The target is a choline transporter from Enterobacteriaceae, or possibly one domain of it.

Target sequence: MKRFMDDVIQPAMTLVQEELNKQGTISHISDAVEDRIRLEVDLGNELNFIYEVRLRGYSSPTFALAAMDNNEQQTEQHRYYRAEVYLKEGGQNYDVMGWNQEQLINDILDQYEKHLHFLHLVR

Starting minibinder sequence: HSSLGPMTFPQRVLVPRLLIIYAEVRGDFRAFARRARELGLSEAEVERYYREVARSAREFAAAQ

Structure prediction before any mutation:
Amino acid sequence: MKRFMDDVIQPAMTLVQEELNKQGTISHISDAVEDRIRLEVDLGNELNFIYEVRLRGYSSPTFALAAMDNNEQQTEQHRYYRAEVYLKEGGQNYDVMGWNQEQLINDILDQYEKHLHFLHLVR
Amino acid sequence: HSSLGPMTFPQRVLVPRLLIIYAEVRGDFRAFARRARELGLSEAEVERYYREVARSAREFAAAQ
């Protein structure tokens, strides 16, 4: 599970952050909290762009064979992980587990463009 | 849709900055072109980026 964060999320964010800074846009990565990596782009007096991925484990029921016990259906817990993107504190998220670096890079940049359009509208 | 064809990674990362420039100059092409040329874009690149960012801005505004 941590391999996805180390192999896809961290490298993708690092590539974007380094290129943004090379081009003169201030950005930084926060990765001190385990299972969370956050890219933040400094927009000065405007609301900063934030792209944070949180690795979270979940349990869900799975069905056993349906004919095993008619008195009570036995439910087995299946564990799985999500890599959840948050664009603001307390906001909605979506799962990017299984994506490759190119997909993640494109999503970071797509969400950044949407953020900028929003800022342009409210000004 | 990406209308710029295959972009290099640095070109793709530049698009947000060109959106900011486009907004700052209120869509004026000559001002946009001057700012984009200062970033090192060729005349052909300036025209392609301008068309893309202008279209993106109009589509976003129309969806409001």

All structures here are computed models, and the binding outcomes drawn from them are predictions, not measurements.

## Design 1: positions 9 and 13

The first parent is the starting binder, in which phenylalanine 9 and valine 13, both in helix 1, change to tyrosine. Phe9 rests against target Leu15, Val16, Glu19 and Ile105, and Val13 against target Glu19, Leu20 and Leu109. Predicted effect on binding: a large impairment.

The variant cannot be placed reliably on the target. These largely greasy sites may have no room for added hydroxyls, though either mutation could be responsible.

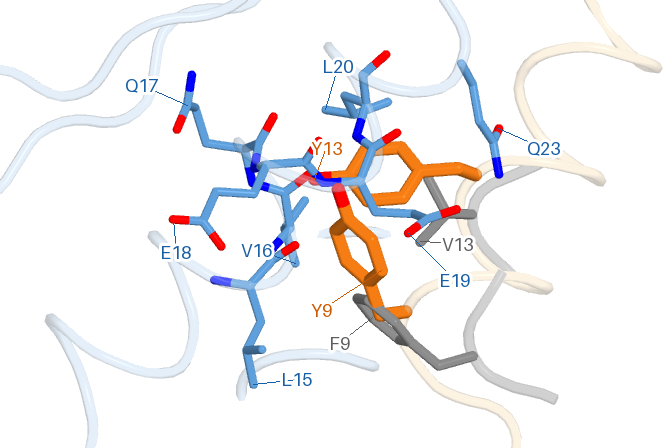
Tyrosines 9 and 13 overlaid on the parent's pose near target Leu15, Val16, Glu19 and Leu20, with old side chains gray, new ones orange and target residues blue. In every panel, a dashed line is a polar contact in that particular model; some don't hold up in repeat predictions, and the text doesn't count them.

## Design 2: positions 9 and 60

Phenylalanine 9 to valine is paired with phenylalanine 60 to alanine. Binder Phe9 covers the target patch around Val16 and Ile105, while Phe60, in helix 3, meets target His117, Phe118 and Leu121. Modelled with the target, this variant is seemingly a much weaker binder.

No dependable binding position emerges. Removing both rings probably sacrifices too much buried nonpolar surface.

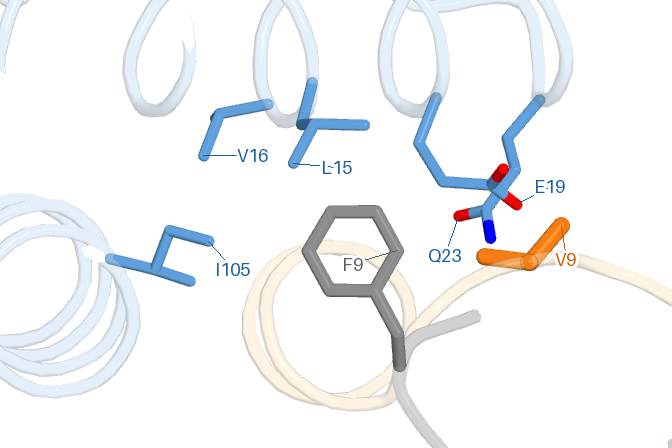
Phenylalanine 9 to valine, overlaid on the parent's pose near target Leu15, Val16, Glu19 and Ile105.

## Design 3: position 14

Binder Leu14, in helix 1, leans on target Gln23. For leucine 14 to isoleucine, the computed call is: far worse.

Ile14 still touches that glutamine, but the binder shifts. Despite some new contacts, its Arg12 loses a salt bridge to target Glu113, and its Arg17 loses a hydrogen bond to the target backbone at Gln23. Isoleucine branches closer to the backbone than leucine, which may change how the helix seats.

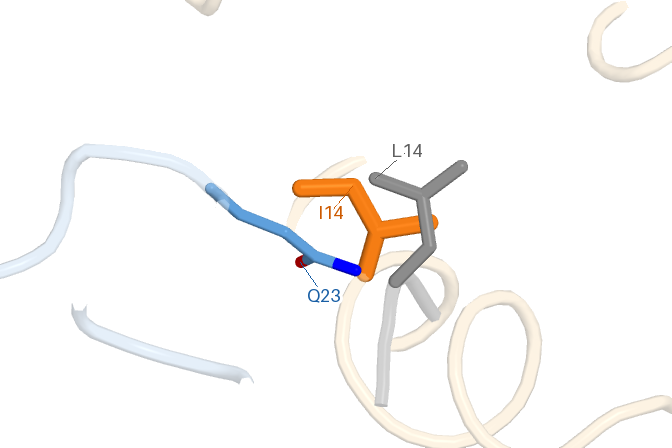
Leucine 14 to isoleucine beside target Gln23.

## Design 4: positions 12 and 16

Helix 1 receives arginine 12 to tyrosine and proline 16 to histidine. Arg12 lies on target Leu109 and forms salt bridges with Asp110 and Glu113, while Pro16 touches target Tyr112. Engineered into the parent, the mutations are predicted to loosen binding greatly.

The model finds no convincing arrangement. Tyrosine cannot replace arginine's charge, a plausible cause, but the histidine may also contribute.

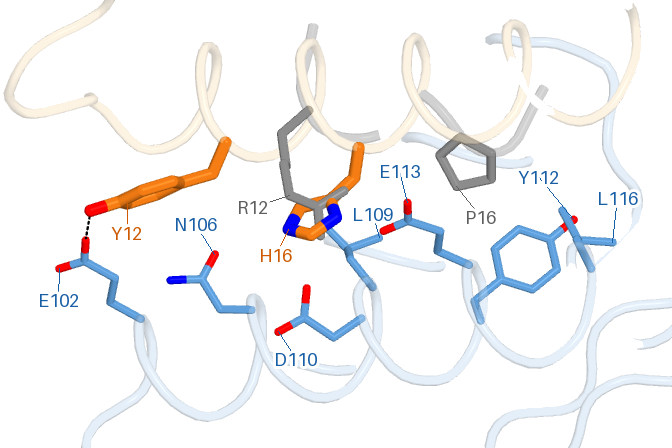
Arginine 12 to tyrosine and proline 16 to histidine, with target Leu109, Asp110, Tyr112 and Glu113.

## Design 5: positions 15 and 19

Valine 15 to glutamate accompanies leucine 19 to serine. Both original helix 1 residues touch target Glu113, and Leu19 also reaches target His117. The binder bearing this pair is predicted to fall far short of the parent.

Its placement is uncertain. The new glutamate may repel target Glu113, while serine offers little of leucine's packing surface.

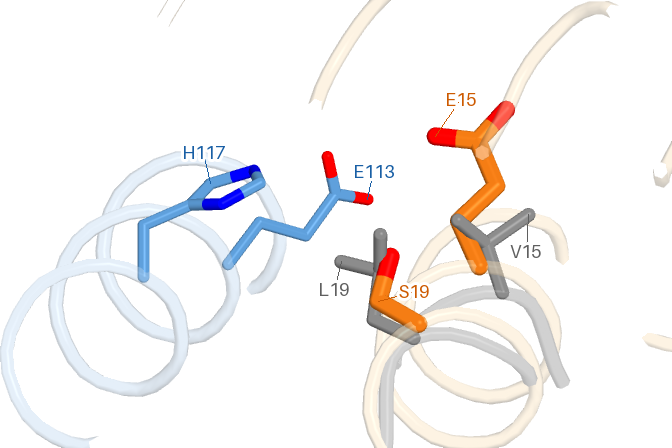
Valine 15 to glutamate and leucine 19 to serine, overlaid on the parent's pose near target Glu113 and His117.

## Design 6: position 16

Proline 16 to leucine replaces a helix 1 residue whose only steady partner is target Tyr112. The modelled complex suggests tighter binding, and this design becomes the parent.

Leu16 reaches target Leu109, Tyr112, Glu113 and Leu116. It probably fills nonpolar space that proline leaves empty. Leucine also has the backbone NH that proline lacks, which may steady the helix.

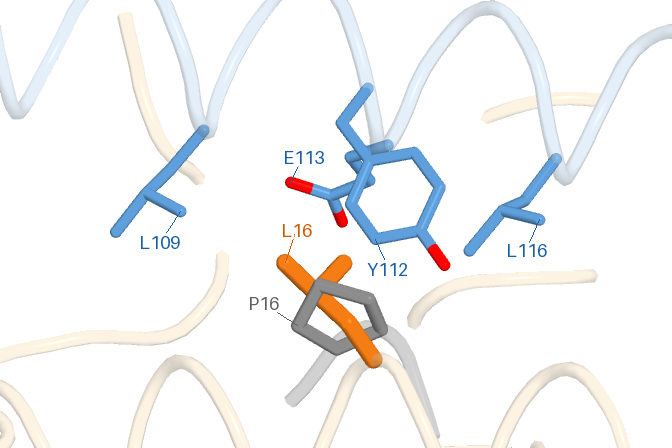
Proline 16 to leucine among target Leu109, Tyr112, Glu113 and Leu116.

## Design 7: positions 23 and 53

Alanine 23 to valine comes with valine 53 to alanine. Ala23, in helix 1, touches target His120, whereas Val53, in helix 3, has no lasting target contact. Predicted effect on binding: an improvement, and both mutations carry forward.

Val23 touches target Leu119 as well as His120, and binder Ile20 picks up target Leu43. Ala53 still has no steady partner. The extra packing is a reasonable explanation, but neither mutation is tested alone.

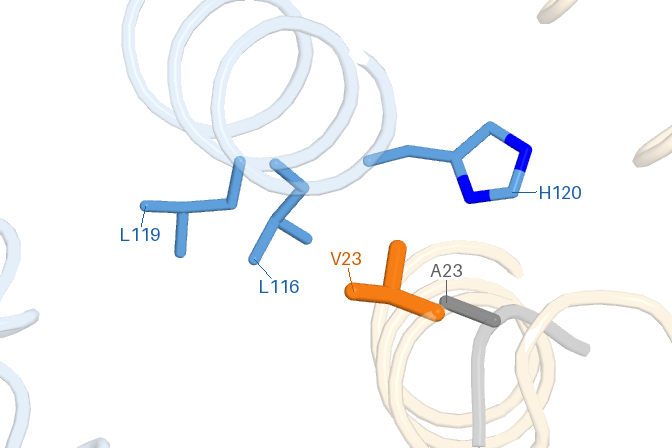
Alanine 23 to valine near target Leu116, Leu119 and His120.

## Design 8: positions 12 and 60

The mutations are arginine 12 to methionine and phenylalanine 60 to leucine. Arg12 pairs with target Asp110 and Glu113, and Phe60 now contacts target Lys114, His117, Phe118 and Leu121. In the modelled complex, this variant appears to bind far more weakly.

It settles into no trustworthy position. Both replacements are nonpolar, so greasiness alone seems unable to replace the charge, the ring, or both.

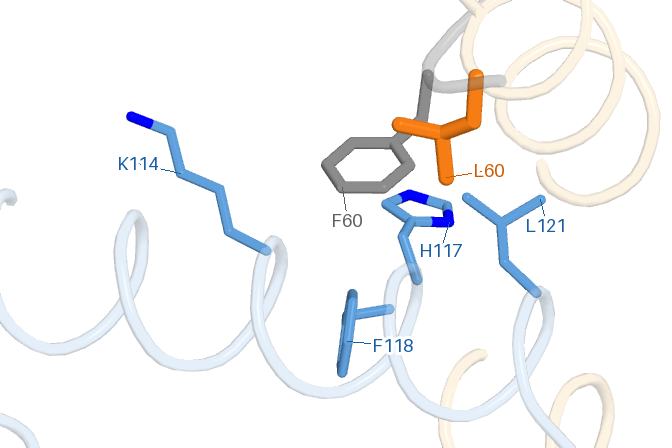
Phenylalanine 60 to leucine, overlaid on the parent's pose near target Lys114, His117, Phe118 and Leu121.

## Design 9: positions 9 and 57

Phenylalanine 9 to lysine joins alanine 57 to isoleucine. Phe9 sits among target Leu15, Val16, Glu19, Ile105 and Leu109, while Ala57, in helix 3, only grazes target His117 and His120. The computed call: far worse.

Lys9 forms a salt bridge with target Glu102 but keeps only Ile105 of the old patch. Ile57 presses on both target histidines, and binder Phe60 loses target Phe118. The salt bridge apparently cannot make up for the lost packing, though crowding at 57 may share the blame.

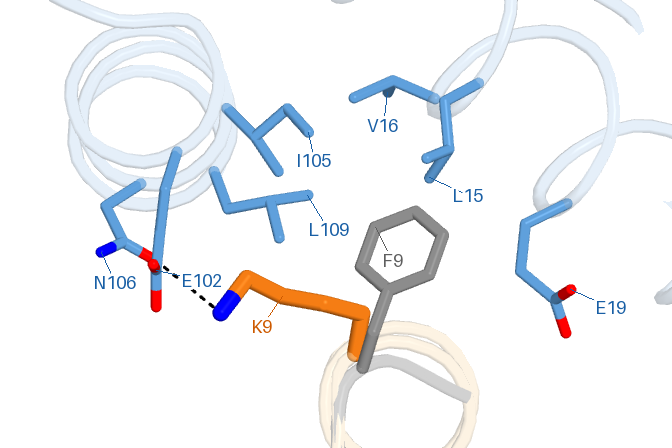
Phenylalanine 9 to lysine, with target Leu15, Val16, Glu102 and Ile105.

## Design 10: position 19

Leucine 19 to serine now appears alone. In this parent, Leu19 lies against target Leu116 and His117. Built into the parent, the mutation is expected to loosen binding sharply.

Ser19 merely brushes target Leu116, and binder Phe60 loses target Lys114 and Phe118. Leucine's bulk probably both buries target surface and helps hold helix 3 in place.

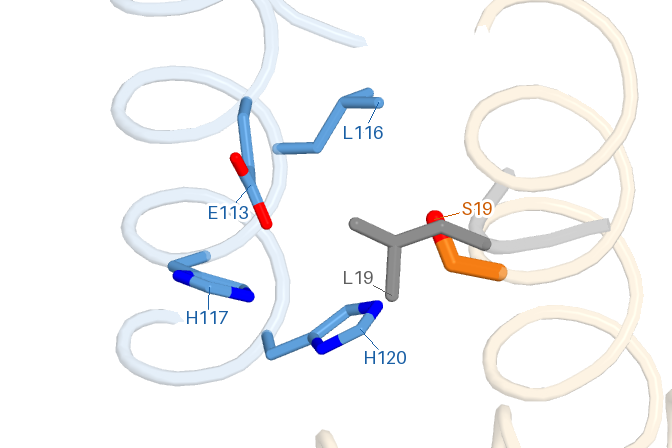
Leucine 19 to serine near target Glu113, Leu116, His117 and His120.

## Design 11: position 57

Alanine 57 to valine enlarges the helix 3 residue that skims target His117 and His120. The binder bearing it is predicted to underperform the parent.

Val57 makes firm contact with target His120, but binder Tyr22 loses that same histidine, and binder Phe60 loses target Lys114. The new contact seems to come at the expense of existing ones.

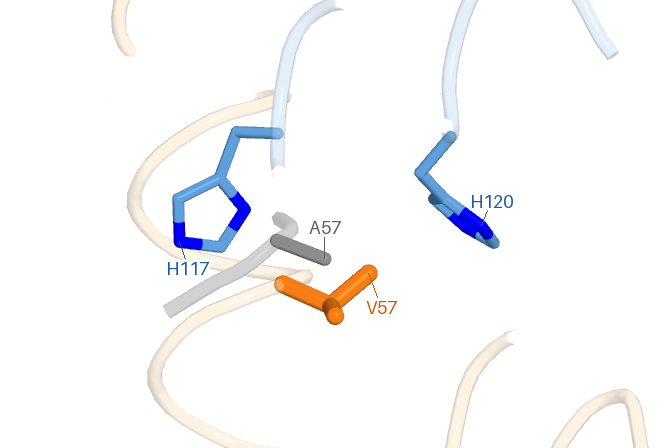
Alanine 57 to valine beside target His117 and His120.

## Design 12: positions 20 and 53

Isoleucine 20 to glutamine is combined with alanine 53 to isoleucine. Ile20, in helix 1, touches target Leu43 and Leu116, while Ala53 has no steady target partner. The modelled complex suggests that the pair tightens binding, making this the new parent.

Gln20 keeps both leucine contacts and adds a hydrogen bond to target Thr25, although binder Ser56 loses one to target His117. Glutamine may suit this spot by packing with its stem and bonding with its tip. Ile53 makes no lasting target contact but could help within the binder, so the credit is unresolved.

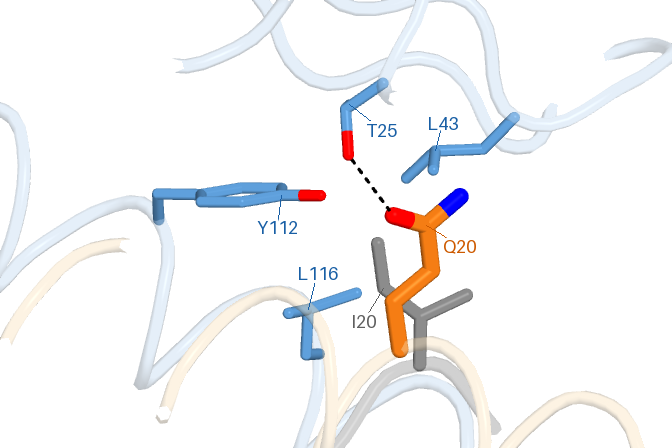
Isoleucine 20 to glutamine, with target Thr25, Leu43, Tyr112 and Leu116.

## Design 13: positions 20 and 26

Glutamine 20 to lysine comes with arginine 26 to serine. Gln20 bonds to target Thr25, and Arg26, in a binder loop, lies against the like-charged target Arg123. Predicted effect on binding: probably a wash, so the parent stays.

Lys20 retains target Leu43 and Leu116 but lacks the hydrogen bond, while Ser26 gains one to target Arg123. Relief of charge repulsion may offset the loss, or both changes may matter little.

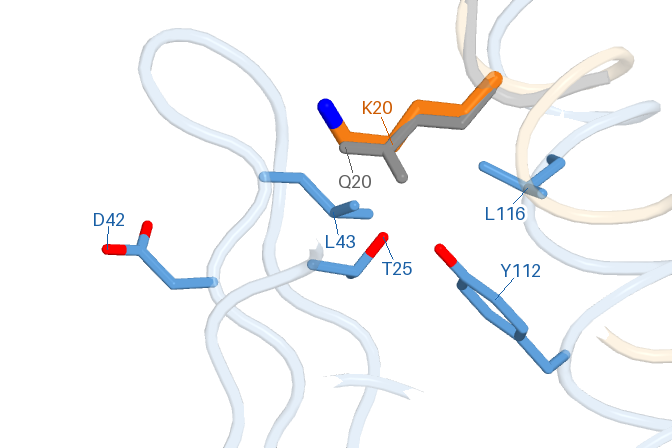
Glutamine 20 to lysine near target Thr25, Asp42, Leu43 and Leu116.

## Design 14: positions 17 and 57

This design has arginine 17 to proline and alanine 57 to serine. Arg17, in helix 1, hydrogen-bonds to the backbone of target Gln23, and Ala57 lightly touches target His117 and His120. Modelled with the target, the variant is seemingly a weaker binder.

Pro17 only grazes target Gln23 and Thr25, and binder Gln20 loses target Thr25 and Leu43. Ser57 touches as lightly as alanine. Proline cannot donate the lost bond and may distort the helix, though its effect is not isolated.

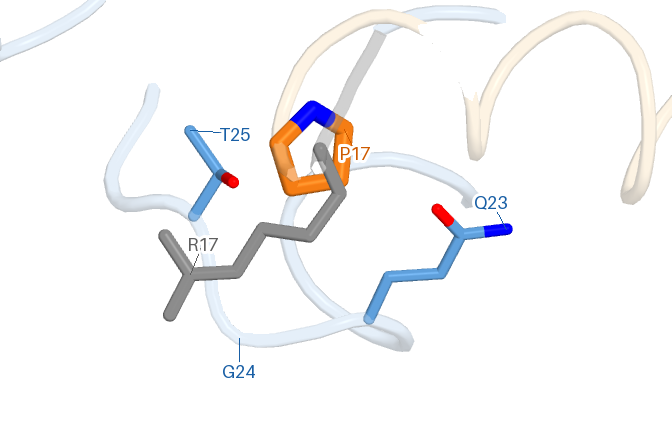
Arginine 17 to proline beside target Gln23, Gly24 and Thr25.

## Design 15: positions 10 and 20

Proline 10 to glutamine accompanies glutamine 20 to glutamate. Pro10, in helix 1, touches target Glu19 and makes a backbone hydrogen bond to target Gln23, while Gln20 meets target Thr25, Leu43 and Leu116. The computed call: no real difference, and neither mutation is kept.

Both replacements preserve these contacts, including the hydrogen bond to target Thr25. Glutamate's resemblance to glutamine in shape probably matters more here than its charge.

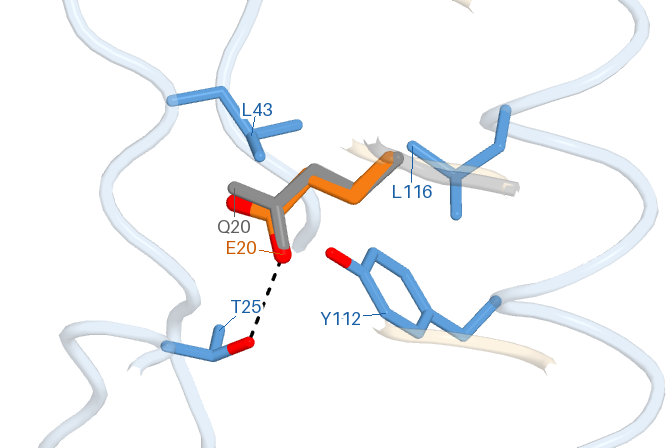
Glutamine 20 to glutamate, with target Thr25, Leu43, Tyr112 and Leu116.

## Design 16: positions 12 and 53

Arginine 12 to phenylalanine is paired with isoleucine 53 to arginine. Arg12 bridges to target Asp110 and Glu113, while Ile53 has no regular target contact. Introduced into the parent, the mutations are predicted to loosen binding severely.

The binder shifts. Its Phe12 occupies target Val16, Glu19, Ile105 and Leu109, and its Phe9 loses Val16, Glu19 and Ile105. Binder Arg53 forms a salt bridge with target Glu113. The new residues may pull the binder out of register by taking over other residues' partners.

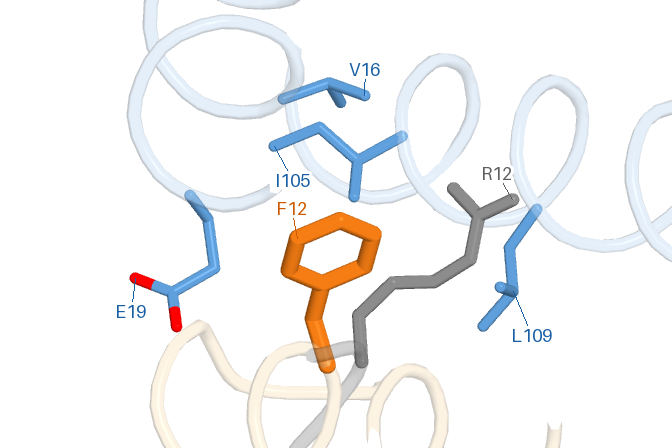
Arginine 12 to phenylalanine, with the parent overlaid on the new pose, near target Val16, Glu19, Ile105 and Leu109.

## Design 17: position 10

Proline 10 to glutamine is made alone, at the helix 1 position touching target Glu19 and Gln23. The binder bearing it is predicted to perform like the parent, which is retained.

Gln10 keeps both contacts. The hydrogen bond uses the binder's backbone, which probably explains why the swap matters little.

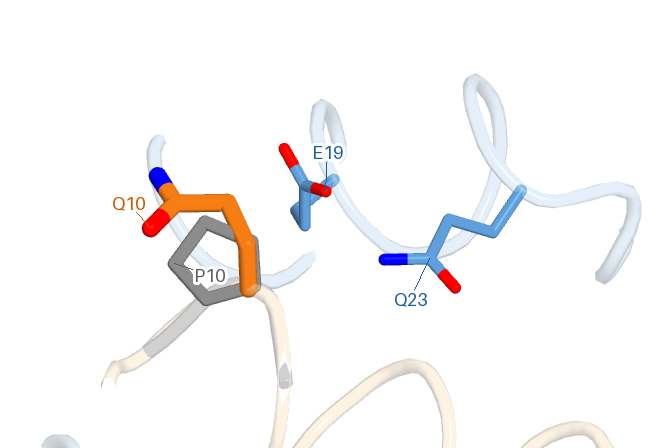
Proline 10 to glutamine beside target Glu19 and Gln23.

## What the predictions favor

The best overall is design 12: HSSLGPMTFPQRVLVLRLLQIYVEVRGDFRAFARRARELGLSEAEVERYYREIARSAREFAAAQ

It differs from the start by proline 16 to leucine, isoleucine 20 to glutamine, alanine 23 to valine and valine 53 to isoleucine. Its predicted binding is far better, and its interface is modelled with confidence.

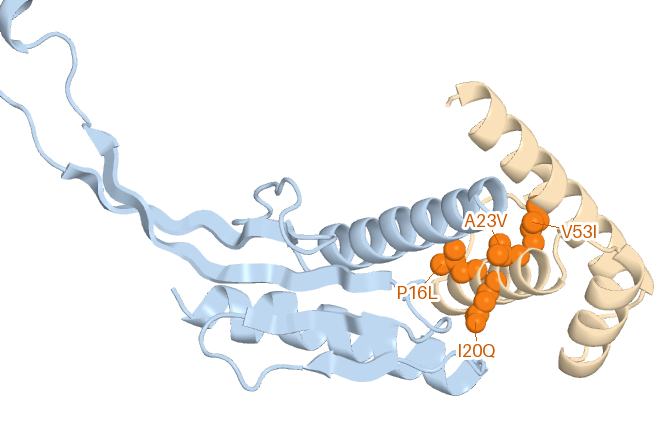
The whole final complex, with the target pale blue, the binder pale orange and side chains that differ from the start as orange spheres.

The predictions favor a largely nonpolar face on binder helix 1. Phe9 covers the target patch around Val16 and Ile105, a compact Val13 sits beside it, and Leu16 and Leu19 lie along the target helix from Leu109 to His117. Single mutations support both leucines, as well as leucine over isoleucine at 14. Binder Val23 and the helix 3 ring of Phe60 extend the packing as far as target Leu121, though the evidence for positions 9, 13, 23 and 60 comes only from paired mutations.

The favored polar contacts are a positive Arg12 facing target Asp110 and Glu113, and Arg17 bonding to the target backbone at Gln23. Binder position 20 accepts glutamine, glutamate or lysine in the combinations tried, all with a stem that packs and a polar tip. Position 10 takes proline or glutamine.

The models argue against designs that give up the rings at binder positions 9 and 60, remove the charge at 12, shrink Leu19, put proline at 17 or enlarge Ala57. They favor new contacts that leave these anchors in place.